# Mutational analysis of a minibinder against a bacterial GST N-terminal domain

The target was a bacterial GST N-terminal domain-containing protein, and the sequence used may represent a single domain of it. Its binding site consisted of one end of a helix and the surrounding loops.

Target sequence: MLELYANAGCPYCQKVLKKLSELQIDFIWRSHDFMAGEKSWGFKIGGKTQVPLLLDQQKGVVMYESDSILEYLDEKYS

Starting minibinder, 73 residues: SLRERYRKMFASVGGKRMAKIGEDVLKVMDLSDKELEREIRKILDKHRIPEEDHEAHINFLMSAARMYKKLNQ

Structure prediction before any mutation:
């Protein structure tokens, strides 16, 4: 199951959400609090306070950067 | 401080480019909504944000600025 650490106001998270919807991929939305900083679960997993963050447990992938995530989804799940 | 919290918040969105955009926006966050939107468009052009991405960035930055002003009252 894919997990996306994201916030609805984030423009780059919106791009990834749209791609997941277009590909009809079920996933877990992990809400990111912009004010949490290093207390965020995304930071504990990926090492940065940045969103979007994609976690693909089945493939062992932890990935930042919306453009890279979009390419990854197209390559592996389209 | 509230400004430092917002600086860190901008750095958490999408990466280094939004952090730099955020530094410029922090300088003008107290402007009226009309003036602020005009300044934000200039900032987005400065950082070469494609026109197709402007609306989402403006919505985010205006929302952030409105909340900043509310919390700063």
């Amino acid at each position: 199951m894919l997990e996306l650490y994201a916030n609805a106001g984030c423009p780059y998270c919106q791009k990834v959400l749209k791609k997941l919807s277009e590909l009809q991929i079920d996933f877990i939305w992990r809400s990111h609090d912009f004010m949490a900083g290093e207390k965020s679960w995304g930071f504990k997993i990926g090492g940065k306070t940045q969103v979007p963050l994609l976690l693909d447990q089945q493939k062992g992938v932890v990935m930042y950067e919306s453009d890279s995530i979009l390419e990854y989804l197209d390559e592996k799940y389209s | 401080s509230l400004r430092e919290r917002y600086r860190k918040m901008f750095a958490s969105v999408g990466g280094k480019r939004m952090a730099k955009i955020g530094e410029d926006v922090l300088k003008v966050m107290d402007l009226s909504d009309k003036e602020l939107e005009r300044e934000i468009r200039k900032i987005l052009d400065k950082h070469r944000i494609p026109e197709e991405d402007h609306e989402a960035h403006i919505n985010f930055l205006m929302s952030a600025a409105r909340m900043y002003k509310k919390l700063n009252q």

On the target, the helix presented Pro11, Tyr12 and Lys15, while the loops supplied Cys10, His32, Phe34, Met35 and the stretch from Thr49 to Val51. In helix 1 of the starting binder, Tyr6 lay against target Met35, and Met9 against Phe34 and Met35. Binder Ser12 and Gly14 formed backbone hydrogen bonds with the main chain of target Val51, and between them Val13 rested on target Cys10, Tyr12 and Phe34. Met18, in binder helix 2, also met Tyr12. From helix 4, Ala56, His57 and Phe60 covered target Pro11, and Asp53 paired with target Lys15.

Every structure and outcome described here was computed, and nothing was measured experimentally. Each step introduced mutations into the best design so far, called the template, and was judged against it. Mutations always refer to the binder.

## Step 1: A56G and F60M

With A56G and F60M, the modelled interaction became far weaker. Both original helix 4 residues had packed against target Pro11, with Phe60 also reaching target Phe34, but the variant could not be placed reliably. Glycine may have loosened the helix, or methionine may have been a poor substitute for an aromatic ring. Neither mutation was kept.

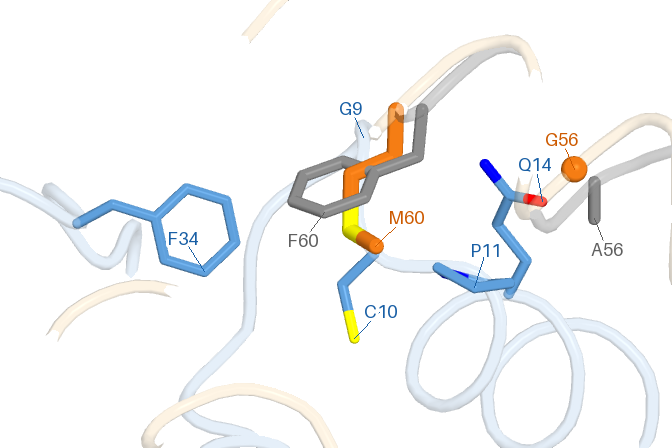
A56G and F60M near target Pro11 and Phe34, with old side chains in gray, new ones in orange and target residues in blue. Dashes in these pictures mark polar contacts in a single prediction; the text counts only contacts that most of the models share.

## Step 2: S12Y

S12Y left the modelled interaction about unchanged. In helix 1, serine had touched target Thr49. Tyrosine retained the backbone bond to Val51, spread over target His32, Asp33, Phe34 and Gln50, and hydrogen-bonded to His32 and the Phe34 backbone. However, binder Val13 and Phe60 lost contact with Phe34, as did Tyr6 with Met35, so gains and losses may have cancelled. Serine stayed.

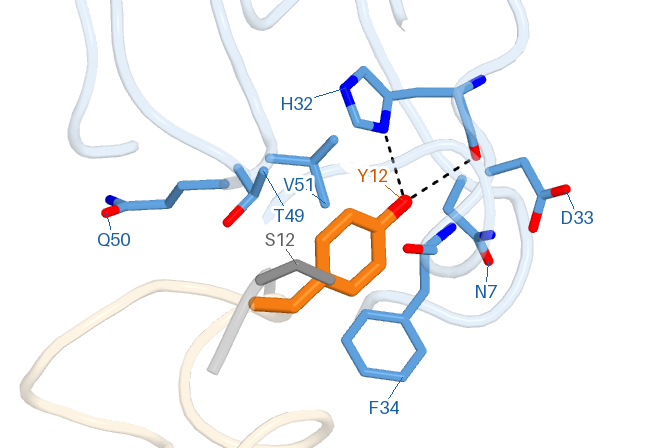
S12Y among target His32, Asp33, Phe34, Gln50 and Val51.

## Step 3: L71E

The L71E variant outperformed the template in silico and replaced it. Neither leucine nor glutamate made a persistent target contact from this position late in helix 4, so the interface did not explain the gain. A charged side chain may simply have suited this part of the binder better.

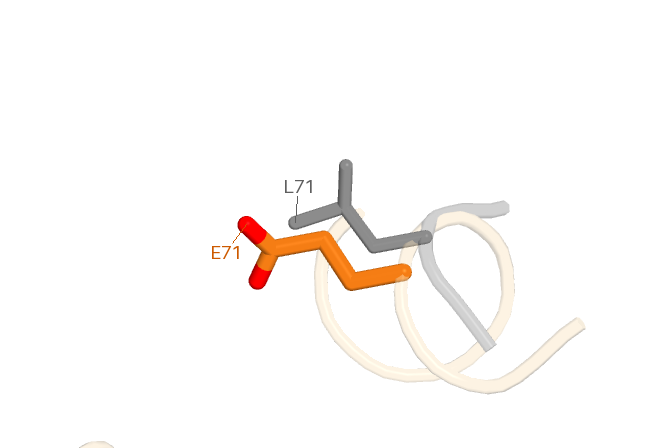
L71E, with no target residue near enough to be drawn.

## Step 4: A56Y

A56Y underperformed by a wide margin in silico and was discarded. The methyl group of alanine had sat against target Pro11, whereas tyrosine gave no dependable binding pose. A phenolic ring probably needed more room than was available between binder helix 4 and the target helix.

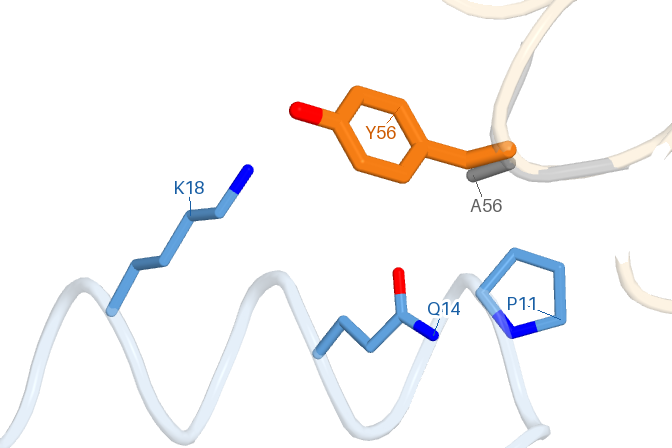
A56Y laid onto the template's pose, beside target Pro11, Gln14 and Lys18.

## Step 5: V13A

The modelled interaction grew stronger with V13A, which was carried forward. The smaller loop residue gave up valine's contact with target Tyr12 but stayed against Cys10 and Phe34. Next to it, binder Ser12 gained hydrogen bonds to target His32 and the Thr49 backbone, and binder Met18 reached target Pro11. Removing the branched side chain plausibly let the loop settle into a better position for hydrogen bonding.

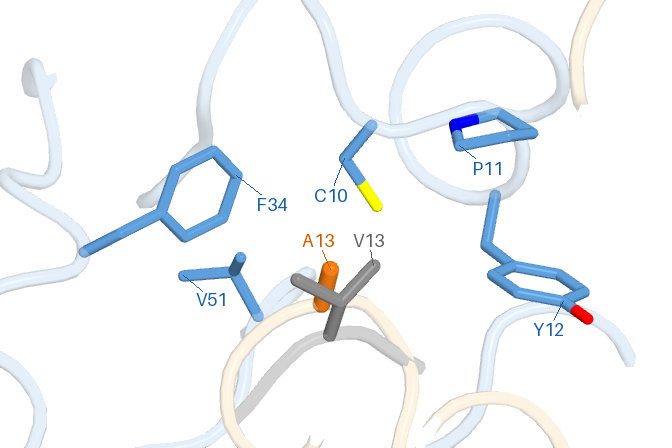
V13A beside target Cys10, Tyr12 and Phe34.

## Step 6: Y6F

In silico, Y6F performed about as well as the template, which was retained. Either ring packed from helix 1 onto target Met35, suggesting that the tyrosine hydroxyl contributed little. An added contact between binder Ser12 and target Phe34 brought no evident benefit.

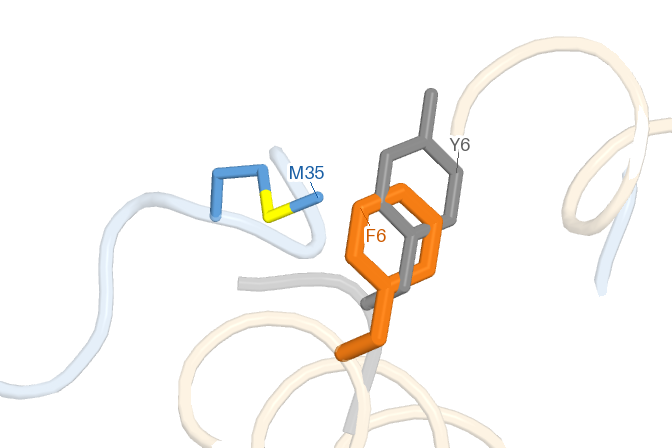
Y6F next to target Met35.

## Step 7: S12I and A56I

Combining S12I with A56I made the modelled interaction much weaker, and both were dropped. No reliable complex emerged. Isoleucine lacks the hydroxyl through which binder Ser12 could bond to target His32 and Thr49, and at position 56 it would add branched bulk against target Pro11. Either change could have been responsible.

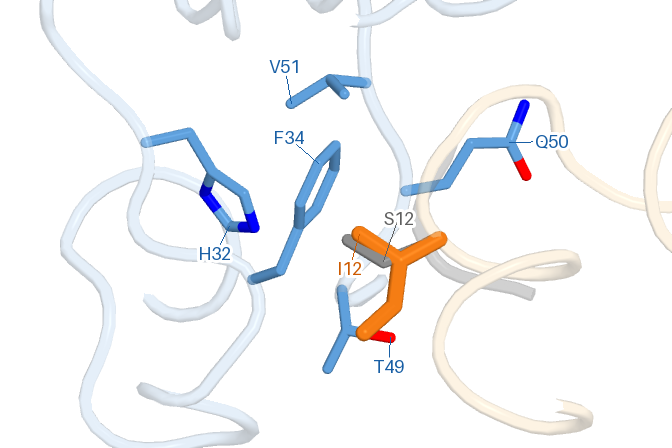
S12I with target His32, Phe34, Thr49 and Val51.

## Step 8: A13G and G15S

The loop mutations A13G and G15S greatly underperformed in silico and were not adopted. Ala13 had packed against target Cys10 and Phe34, and Gly15 had only grazed target Gln50; the variant's position on the target was uncertain. Losing the methyl group may have left a gap, while serine may have disfavored a backbone conformation readily open to glycine.

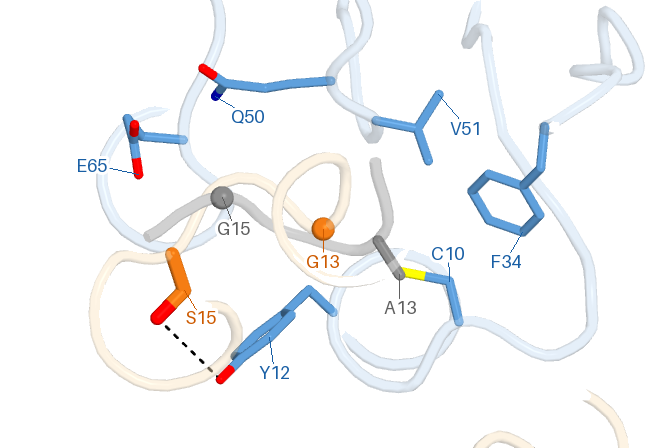
A13G and G15S near target Cys10, Phe34 and Gln50.

## Step 9: G14A and D53N

A far weaker modelled interaction followed G14A and D53N, leaving the template in place. Binder Gly14 had bonded to the backbone of target Val51, and Asp53 had formed a salt bridge with target Lys15. The variant had no trustworthy pose. Alanine could have distorted the loop, and neutral asparagine cannot form an ion pair, but these effects were not separated.

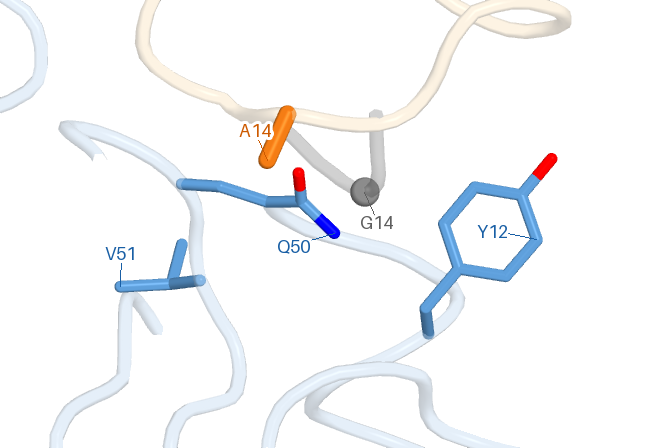
G14A laid onto the template's pose, near target Tyr12, Gln50 and Val51.

## Step 10: R5K and K20R

Together, R5K and K20R outperformed the template in silico, and both were carried forward. In helix 1, Arg5 had scarcely reached target Met35, whereas lysine packed against it, presumably through its methylene chain. Position 20, in helix 2, had no lasting target contact with either residue. Elsewhere, binder Ser12 gained contact with target Phe34, and binder Phe60 lost contact with target Gly9. This step alone could not apportion the gain.

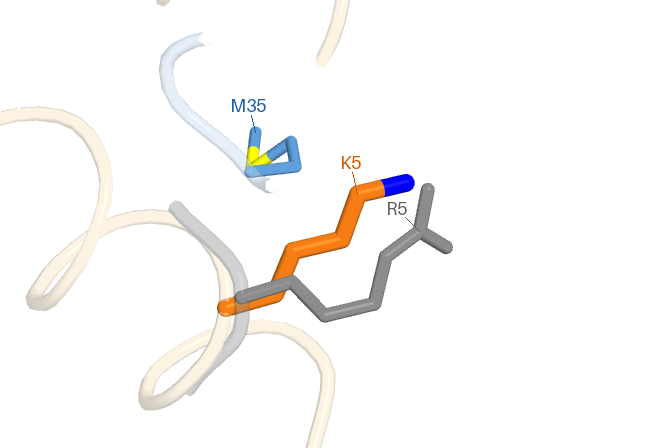
R5K beside target Met35.

## Step 11: A13W and G15L

Introducing A13W and G15L weakened the modelled interaction severely, and the pair was rejected. The small original residues had lain against target Cys10 and Phe34 and at the edge of Gln50, respectively. Their replacements yielded no credible arrangement of the complex, consistent with crowding at position 13, a disturbed turn at position 15, or both.

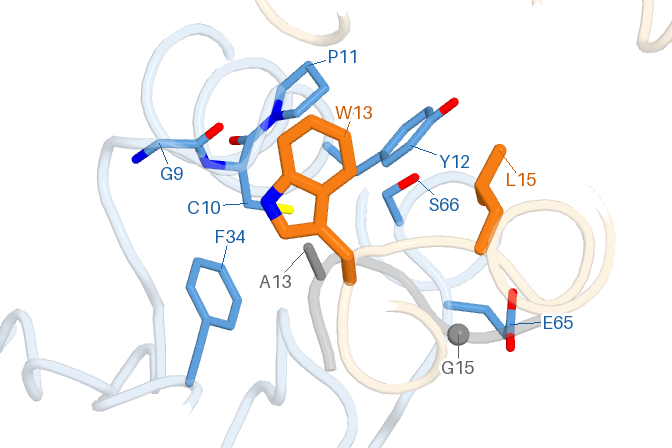
A13W and G15L with target Cys10, Tyr12, Phe34 and Glu65.

## Step 12: G14W and R17Y

The variant bearing G14W and R17Y heavily underperformed in silico and was set aside. Binder Gly14 had bonded to the main chain of target Val51, while Arg17 in helix 2 had only brushed target Tyr12. Tryptophan may have prevented the two backbones from approaching, although without a reliable pose a contribution from R17Y could not be excluded.

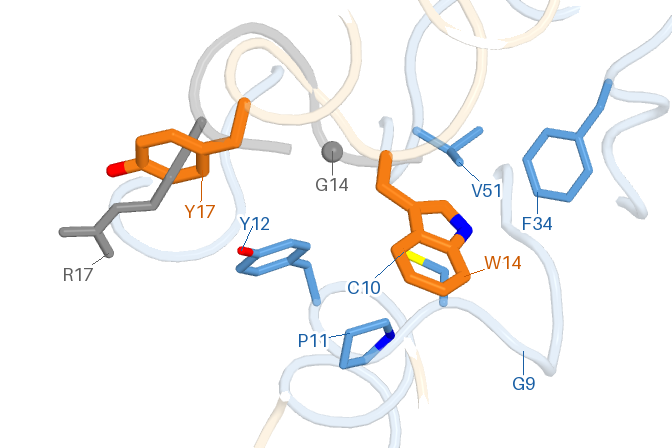
G14W and R17Y near target Pro11, Tyr12, Phe34 and Val51.

## Step 13: R20K

The reversion R20K made no appreciable difference to the modelled interaction, so Arg20 remained. Neither side chain engaged the target consistently. Because this variant kept Lys5 while undoing K20R, it pointed to R5K, with its packing against target Met35, as the source of the gain in step 10.

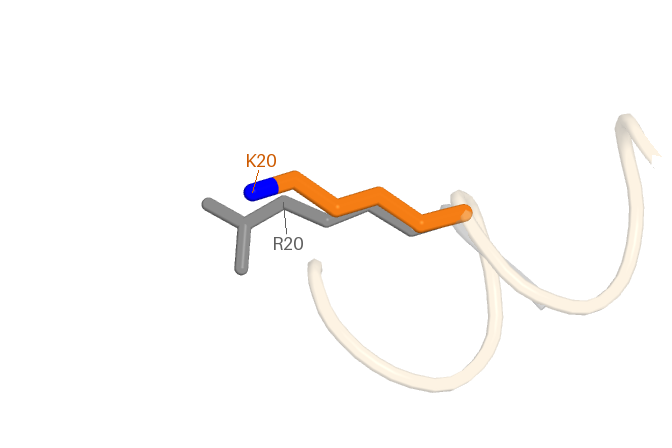
R20K, with no target residue within drawing distance.

## Step 14: A56H

With A56H, the design underperformed sharply in silico, and alanine was kept. The template's close contact with target Pro11 gave way to a complex that could not be modelled with confidence. Histidine is smaller than tyrosine, but its ring was apparently still too large for this position in helix 4.

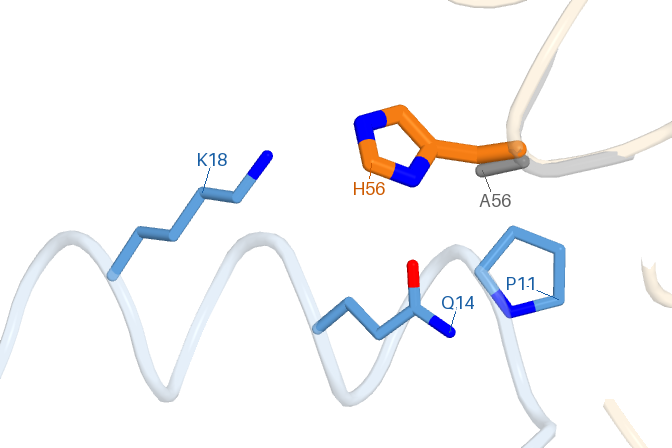
A56H laid onto the template's pose, facing target Pro11, Gln14 and Lys18.

## Step 15: A13M

A13M produced a much weaker modelled interaction and was not retained. Methionine preserved alanine's contacts with target Cys10 and Phe34 and extended to Asn7. However, binder Ser12 lost its hydrogen bonds to target His32 and Thr49, and binder Phe60 parted from Phe34. Those bonds had appeared when valine became alanine, supporting the inference that bulk here displaces neighboring contacts.

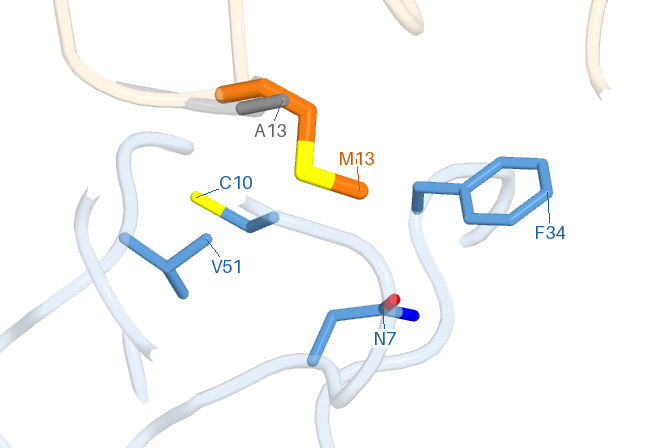
A13M among target Asn7, Cys10, Phe34 and Val51.

## Step 16: R17E and K42R

R17E and K42R strengthened the modelled interaction, and the variant became the template. Where Arg17 had made only glancing contact, glutamate packed against target Tyr12 and hydrogen-bonded to it; a carboxylate is a good acceptor for a phenolic hydroxyl. Position 42, in helix 3, had no stable target contact before or after. Packing was lost between binder Ser12 and target Phe34, and between binder His57 and target Tyr12. The new bond offered a plausible explanation, though the two mutations were not tested separately.

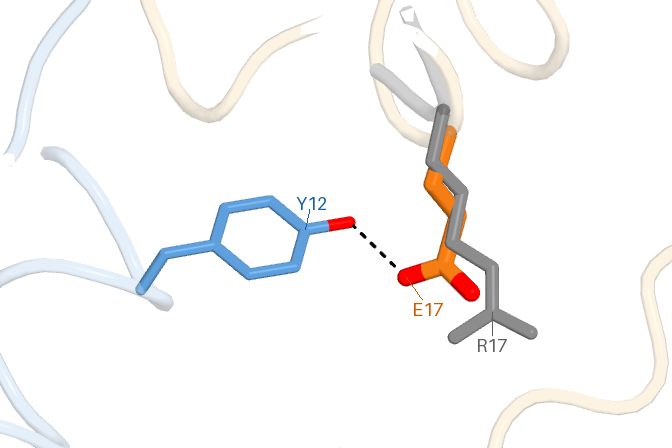
R17E next to target Tyr12.

## Step 17: E17G

E17G underperformed in silico, so glutamate stayed. Glycine lost both the hydrogen bond and the packing with target Tyr12. Since binder Arg42 was still present, the result supported a contribution from Glu17 itself, although glycine may also have destabilized helix 2.

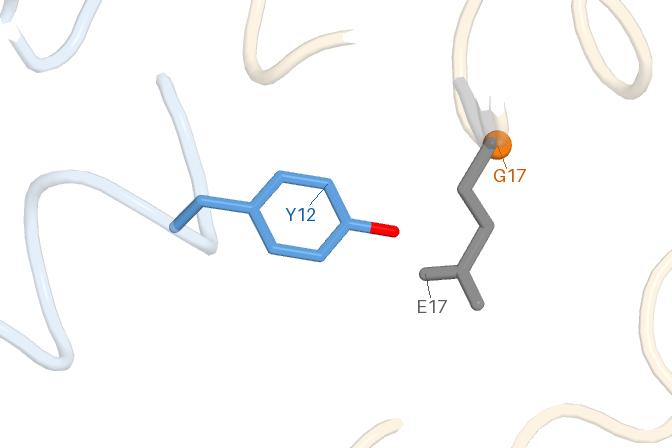
E17G beside target Tyr12.

## Step 18: A13E

The modelled interaction became far weaker with A13E, which was discarded. Glutamate packed against and hydrogen-bonded to target Asn7, but abandoned alanine's contacts with Cys10 and Phe34. Binder Met9 also lost target Met35, and binder Phe60 lost target Phe34. A long, charged side chain appeared ill suited to this confined, largely nonpolar spot.

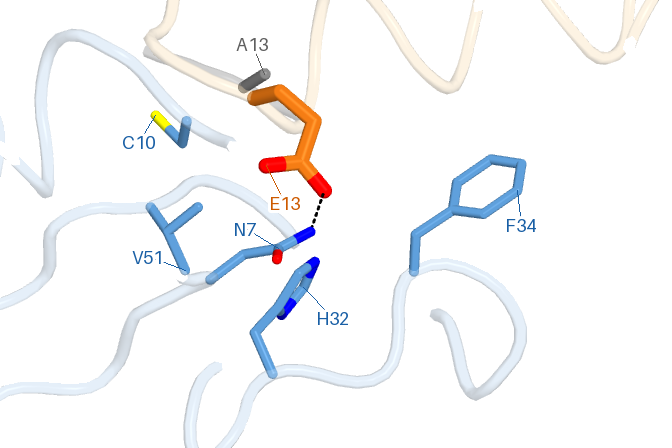
A13E with target Asn7, Cys10, His32 and Phe34.

## Step 19: G15I and A56V

Paired G15I and A56V mutations greatly underperformed the template in silico, and neither was kept. Binder Gly15 had skimmed target Gln50 and Ala56 had rested on target Pro11, but the variant found no convincing pose. Both replacements are β-branched, and either strain in the loop or crowding at Pro11 could have caused the loss.

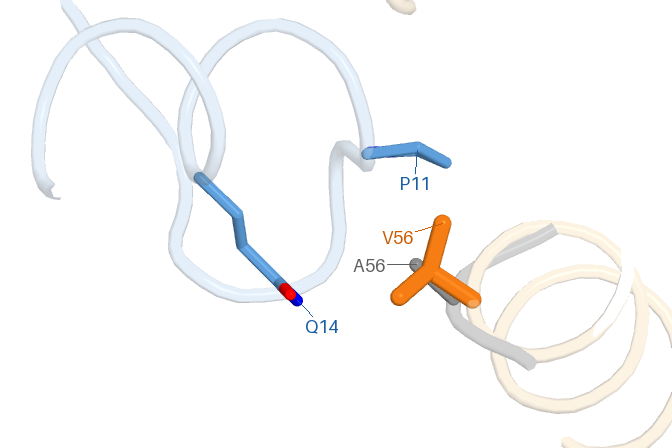
A56V near target Pro11 and Gln14.

## The final design

The best design was the template established in step 16, carrying R5K, V13A, R17E, K20R, K42R and L71E. It far outperformed the starting binder in silico, and its interface was predicted with confidence.

Final sequence: SLREKYRKMFASAGGKEMARIGEDVLKVMDLSDKELEREIRRILDKHRIPEEDHEAHINFLMSAARMYKKENQ

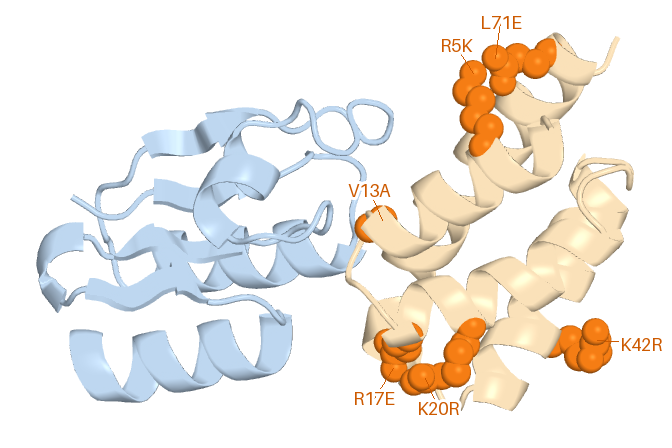
The whole final complex, with the target in pale blue, the binder in pale orange and side chains that differ from the start as orange spheres.

## What the predictions favored

The predictions favored a compact binder loop held against the backbone of target Val51 by Ser12 and Gly14. Serine also bonded to target His32 and Thr49, although tyrosine was tolerated in the starting design. At position 13, alanine best suited target Cys10 and Phe34: valine was less favorable, and methionine and glutamate much less so. Keeping Gly14 and Gly15 appeared prudent, since every replacement fared far worse, though always alongside another mutation.

In helix 4, the models favored alanine at position 56 against target Pro11. Tyrosine and histidine were strongly disfavored there, as were double mutants containing glycine, valine or isoleucine. Nearby, binder Asp53 supplied a negative charge for target Lys15, His57 a hydrogen bond to target Tyr12, and Phe60 an aromatic surface for Pro11 and Phe34, although none was varied alone.

Around this core, the preferred design had nonpolar packing from binder Met9 and Met18, lysine at position 5 against target Met35, and glutamate at position 17 as a hydrogen-bond partner for target Tyr12. The clearest changes to avoid were rings at position 56 and long or charged side chains at position 13.